Designing a nanobody against a Dyadobacter PIN domain protein

The surface this nanobody covers joins the target's N-terminal segment, the end of a helix bearing arginine and tyrosine, and a largely nonpolar patch of strand and loop near the C-terminus. The target is a predicted nucleic acid-binding protein from Dyadobacter with a PIN domain.

Target sequence: MTLTNAFLDSNIIIYLVDTHCEKSEIAGRLVGYGYRINAQVLVEIGNVCKKKLKWSKLEIWELWYQLMTDCVVTDITETTIADAIYLTEKYDFQLFDAIIVSGALEAGCSVLYSEDMHHQLVVEEQLTIINPFLTC

Starting nanobody: QVQLVESGGGLVQAGGSLRLSCAASGSISGASAMGWYRQAPGKQRELVAAIYDPGVLNYADSVKGRFTISRDNAKNTVYLQMNSLKPGDTAVYYCNLERKEGKEFVDYWGQGTQVTVSS

Structure prediction before any mutation:
Amino acid sequence: MTLTNAFLDSNIIIYLVDTHCEKSEIAGRLVGYGYRINAQVLVEIGNVCKKKLKWSKLEIWELWYQLMTDCVVTDITETTIADAIYLTEKYDFQLFDAIIVSGALEAGCSVLYSEDMHHQLVVEEQLTIINPFLTC
Amino acid sequence: QVQLVESGGGLVQAGGSLRLSCAASGSISGASAMGWYRQAPGKQRELVAAIYDPGVLNYADSVKGRFTISRDNAKNTVYLQMNSLKPGDTAVYYCNLERKEGKEFVDYWGQGTQVTVSS
């Protein structure tokens, strides 16, 4: 039996573009398990690849295409945003992080894989934030 | 092709302990999940404890605080330490390993080991 619903943050997935570290191997496996992401994750990845890595539009599209094929892309709605505002107030999340957390909660996920949030924080008695690189 | 062999089952008095082992014929470091299920007579098989790659642990509510799952990648072995055993823990315990092979997830099962807890 596979892990139930898990959600991937952009800061995990970005390691796919680094082929020389243990983190890239872990990220590759997690993407290959077909977990959930949303459009915010895709936008954040695209922005990093464009601005920091200087990727072309074609290179970004190819990565987006692979992610949309390998992962389940979930919606961002007005409810997602409203819940994200509540989460920023309750948990002091940064705005974009709150959108990711809100999306994971709405998708019914029990785990959110993220490197930059508080490892093992339990959100709304449902979602546990896990840094997958610390469980090695 | 992975073969799983459980050991460590047996008869134990309530309050006692047992340690189950599951030896795999191949590397377990690439498994997407591995764990222990149990089935009591007349009941459906239920998850007891699991390790999900890269190391997320999950326990059934009925065993939390009493059972501990662990693995030894060098020995390709998964363990279930069962403490404070109760008659309700009586079941056949099955080792499970899940691996992604191509585009599909494949489950491998052991033959099972009987655990009997007497009052």

All structures here are computed, and every binding outcome is inferred from them rather than measured. Numbering is sequential along each chain, not by an antibody scheme. Each variant is built from and compared with the incumbent, the best design so far.

Does binding go down after P54I in the binder's CDR2?

Result: Yes, predicted binding drops sharply. Pro54 rests against target Ile26, Tyr113 and Pro132, whereas the isoleucine variant cannot be placed reliably. Proline's rigid ring may help shape the loop in this particular design.

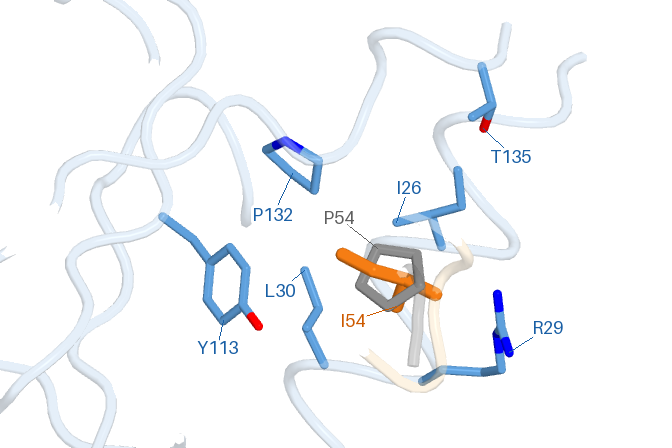
P54I, with the old side chain gray, the new one orange, and target residues including Ile26, Tyr113 and Pro132 blue. The close-ups each come from a single predicted structure, whose polar contacts are dashed; the text follows the consensus of the predictions, so the two can differ.

Claim: the D53M variant binds better than the incumbent. Agree or disagree?

Result: Disagree; it is predicted to bind far worse. Asp53 in CDR2 forms a salt bridge with target Arg29 and a hydrogen bond to target Tyr33. Methionine lacks the carboxylate that makes both, which may be why no dependable binding mode emerges.

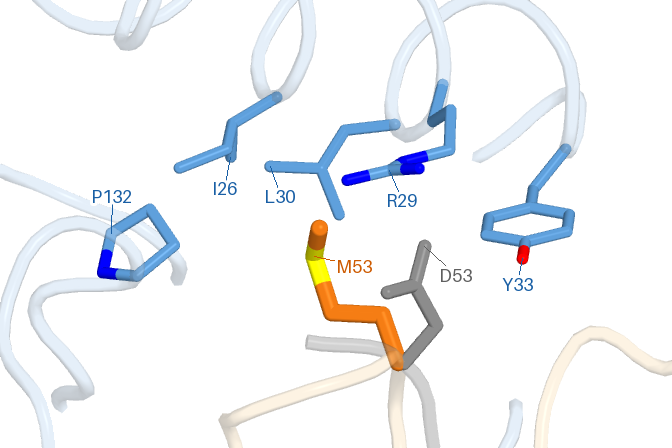
D53M beside target Arg29, Leu30 and Tyr33.

What is the verdict on K100L in CDR3?

Result: Strongly detrimental in the prediction. Binder Lys100 touches target Gly32 and hydrogen bonds to its backbone at the helix end. A leucine side chain cannot donate that bond, a plausible reason why the complex becomes uncertain.

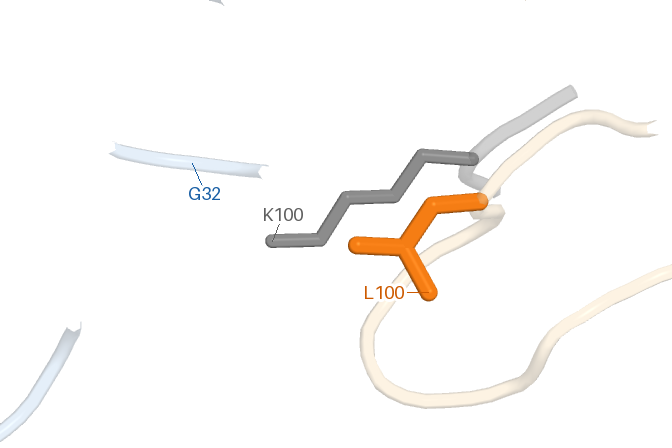
K100L laid onto the earlier design's pose, near target Gly32.

Should D53E, G55Q and F105Q go into affinity maturation together?

Result: No; they seem to undermine predicted binding severely. The set lengthens the acid paired with target Arg29, enlarges a CDR2 glycine that grazes target Thr135, and removes a CDR3 ring lying against target Thr2 and Tyr33. The variant has no trustworthy placement, and no single substitution can be blamed.

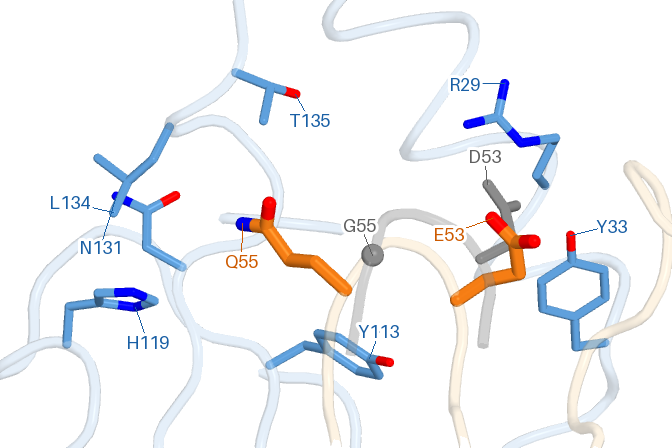
D53E and G55Q among target Arg29, Tyr33, Tyr113 and Thr135.

Suppose D107L is introduced into CDR3. What happens to binding?

Result: It is predicted to improve greatly, and this variant becomes the incumbent. Binder Asp107 hydrogen bonds to the backbone of target Met1; leucine instead leans on target Leu3. The binder shifts, bringing its Ala33 and Tyr37 onto Leu3 too. Its Tyr52 moves from target Thr2 and Leu3 to Val111, and its Pro54 leaves target Pro132. The gain may come from surrounding a nonpolar target side chain with like partners.

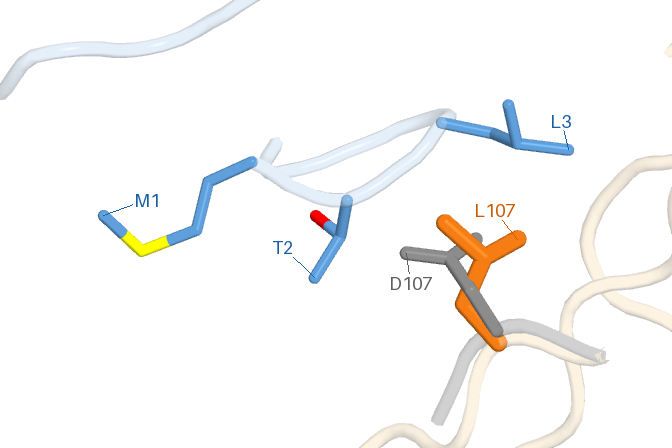
D107L with target Met1, Thr2 and Leu3, the old binder laid onto the new pose.

Would you expect P54I to help now that the binder carries Leu107?

Result: No, predicted engagement is about the same, so the incumbent stays. Proline touches target Ile26, while isoleucine reaches target Leu30, Tyr113 and Pro132. The CDR1 backbone gains hydrogen bonds to target Tyr33, but binder Asp53 loses its hold on target Arg29 and Tyr33. Gains and losses may cancel.

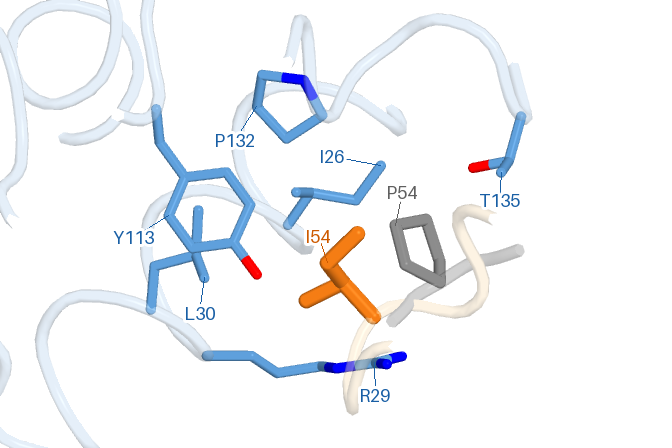
P54I near target Ile26, Leu30, Tyr113 and Pro132.

Does binding go down after G55N, L57E and N58R in CDR2?

Result: Yes, predicted binding falls a long way. Binder Asn58 lies against target Ile130, whereas arginine hydrogen bonds to the backbone of target Ser110. Positions 55 and 57, already marginal, make no lasting contact. Despite some new contacts elsewhere, binder Val56 leaves target Pro132, binder Asn96 leaves target Leu3, and binder Lys100 loses its bond to the backbone of target Tyr33. The substitutions' separate effects are unknown.

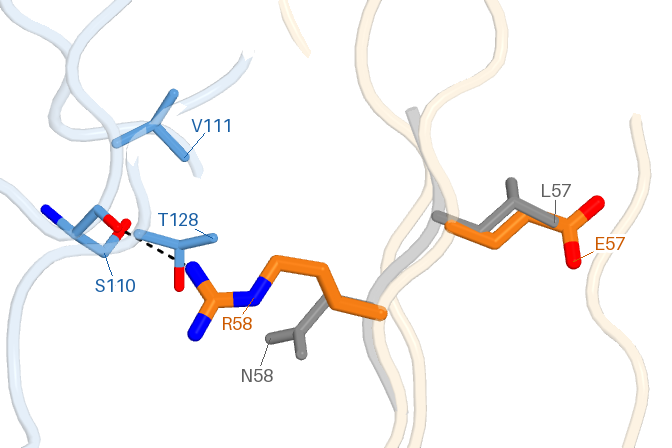
N58R and L57E with target Ser110, Val111 and Thr128, the old binder laid onto the new pose.

Claim: combining D53N, N58V and N96D beats the incumbent. Agree or disagree?

Result: Disagree; modelled binding is much worse, with no convincing complex. The set removes the charge facing target Arg29, changes the side chain on target Ile130, and puts an acid where CDR3 meets the nonpolar target Leu3. Any of these could contribute.

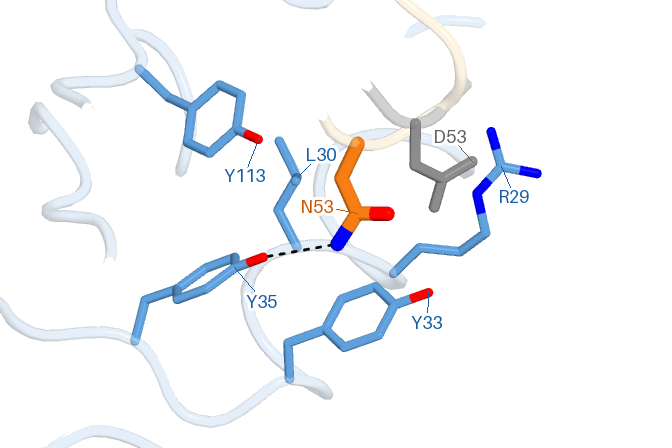
D53N beside target Arg29, Tyr33 and Tyr35.

What is the verdict on S32G, N58D and F105W together?

Result: Highly detrimental, as computed. Glycine removes the CDR1 side chain touching target Tyr33, aspartate brings charge to the position beside target Ile130, and tryptophan enlarges the ring against target Tyr33 and Tyr35. Without a reliable structure, the cause stays open.

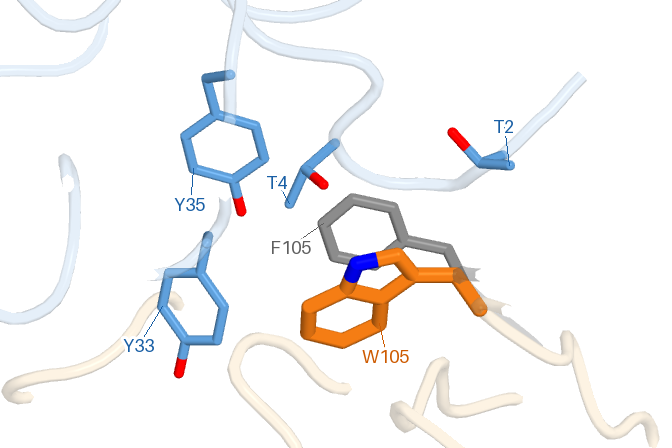
F105W laid onto the earlier design's pose, near target Thr4, Tyr33 and Tyr35.

Should N58Q alone go into affinity maturation?

Result: No; it badly undermines predicted binding. Glutamine keeps the amide and adds just a methylene, yet the binder no longer settles into a clear position. The old contact with target Ile130 does not explain so large an effect.

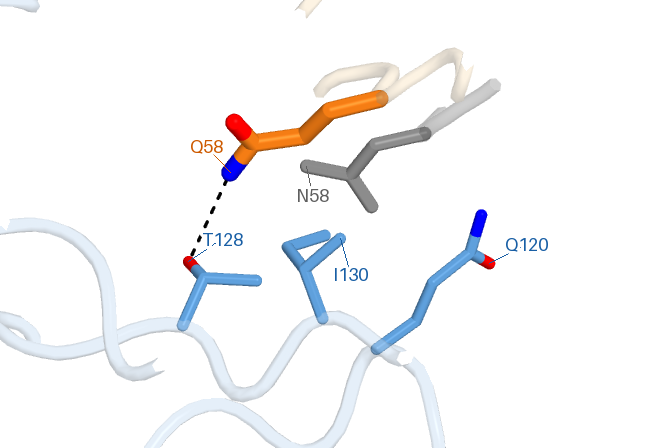
N58Q with target Gln120, Thr128 and Ile130.

Suppose S32I is introduced into CDR1. What happens to binding?

Result: It is expected to improve, and S32I joins D107L in the incumbent. Serine touches target Tyr33; isoleucine keeps that contact and adds target Thr4. Binder Leu107 also reaches target Thr2, although binder Asp53 and Lys100 lose packing against Tyr33. A branched nonpolar side chain probably fills the space between the ring and the threonine better.

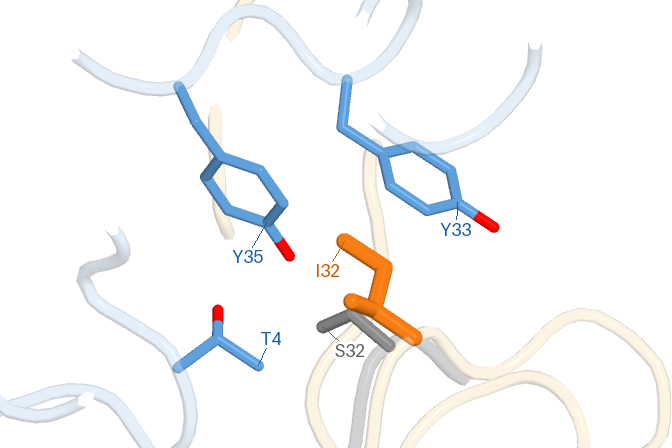
S32I beside target Thr4, Tyr33 and Tyr35.

Would you expect L107Q to help the binder engage the target?

Result: No, it is predicted to hinder engagement greatly. Glutamine stays against target Thr2 and hydrogen bonds to the backbone of target Met1, but gives up target Leu3, as does binder Asn96. Binder Leu47 and Tyr52 pick up Leu3, apparently without making up for the leucine in this setting.

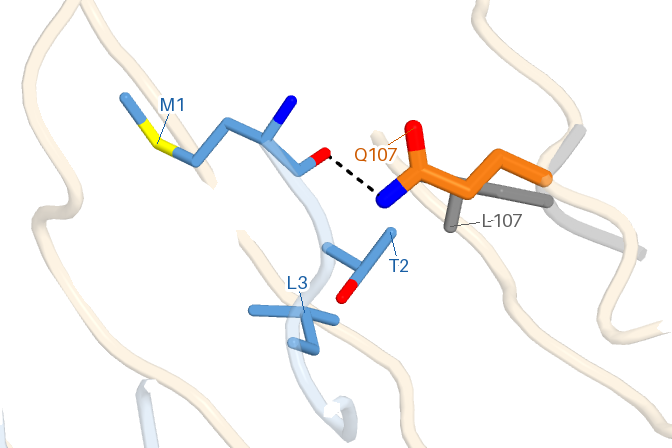
L107Q with target Met1, Thr2 and Leu3.

With Ile32 in the binder, does binding go down after N58Q?

Result: Yes, predicted binding again falls steeply. Binder Asn58 sits against target Ile130, and lengthening it leaves the docking uncertain, as before.

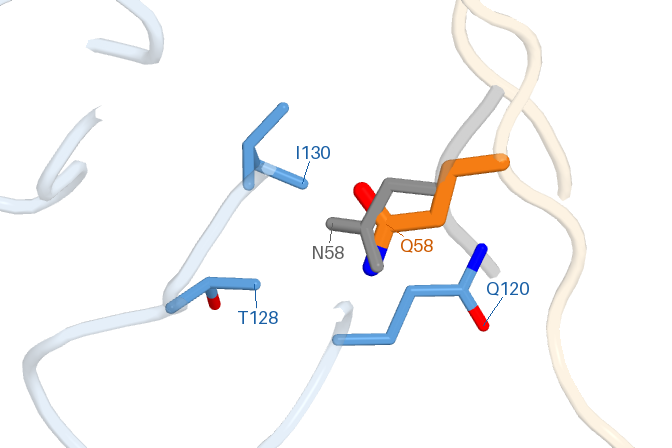
N58Q near target Gln120, Thr128 and Ile130.

Claim: combining P54I, N58Q and L107Q beats the incumbent. Agree or disagree?

Result: Agree; it is predicted to bind better, and all three substitutions are carried forward. Binder Ile54 keeps proline's contact with target Ile26, adds target Pro132, and hydrogen bonds through its backbone to target Thr135. Binder Gln58 reaches target Thr128 as well as Ile130. Binder Gln107 trades target Leu3 for a bond to the backbone of target Met1, while binder Tyr52 moves onto Leu3. None of these substitutions helps alone, so they appear to depend on one another, although the contacts do not show how.

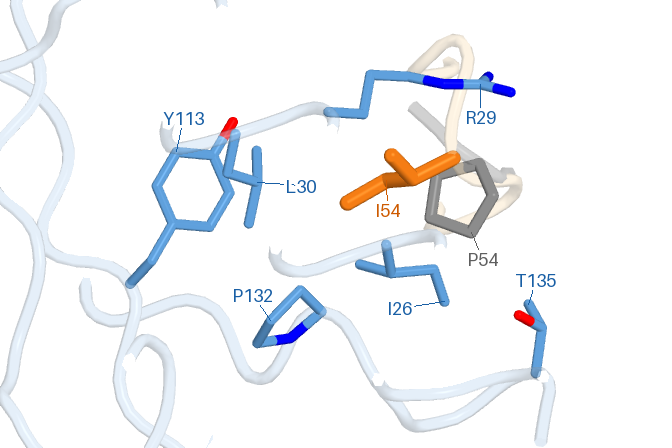
P54I among target Ile26, Pro132 and Thr135.

What is the verdict on A33V, A50M and F105I together?

Result: Very detrimental to predicted binding, so the incumbent stands. Binder Ala33 touches target Leu3 and binder Ala50 just brushes it, so larger side chains may crowd that spot. Isoleucine also removes the ring lying against target Thr4, Tyr33 and Tyr35. No credible complex results, and these possibilities cannot be separated.

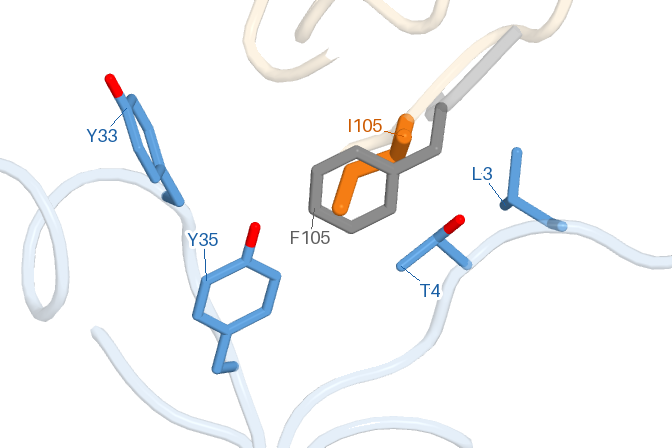
F105I beside target Leu3, Thr4, Tyr33 and Tyr35.

The best design overall carries S32I, P54I, N58Q and D107Q relative to the start, and is predicted to bind far better, with a confidently modelled interface.

Final nanobody: QVQLVESGGGLVQAGGSLRLSCAASGSISGAIAMGWYRQAPGKQRELVAAIYDIGVLQYADSVKGRFTISRDNAKNTVYLQMNSLKPGDTAVYYCNLERKEGKEFVQYWGQGTQVTVSS

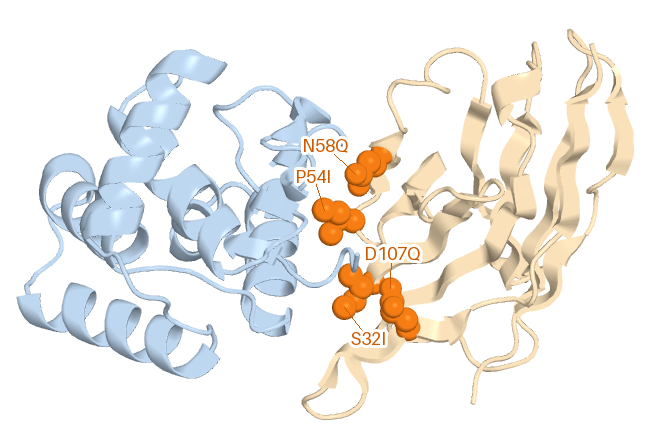
The final complex, with the target pale blue, the binder pale orange, and side chains that differ from the start as orange spheres.

What does this target want from a binder? At its helix, the predictions favor binder Asp53 facing target Arg29 and Tyr33, binder Lys100 donating a hydrogen bond to the target backbone, and nonpolar bulk from binder Ile32 and Phe105 around target Thr4 and Tyr33. At its N-terminus, the favored design has binder Glu98 hydrogen bonding to the backbone, binder Tyr37 and Leu47 covering target Met1, and binder Ala33 and Tyr52 covering target Leu3.

Binder positions 54, 58 and 107 are best chosen as a set. Leu107 suits Pro54 and Asn58, but the predictions prefer Gln107 together with Ile54 and Gln58, the latter pair covering the target's C-terminal patch. They disfavor either glutamine alone, and nonpolar replacements for Asp53 or Lys100. Variants that add charge at binder position 58 or 96, enlarge the alanines near target Leu3, or replace binder Phe105 also fare poorly, though those warnings come only from combined substitutions.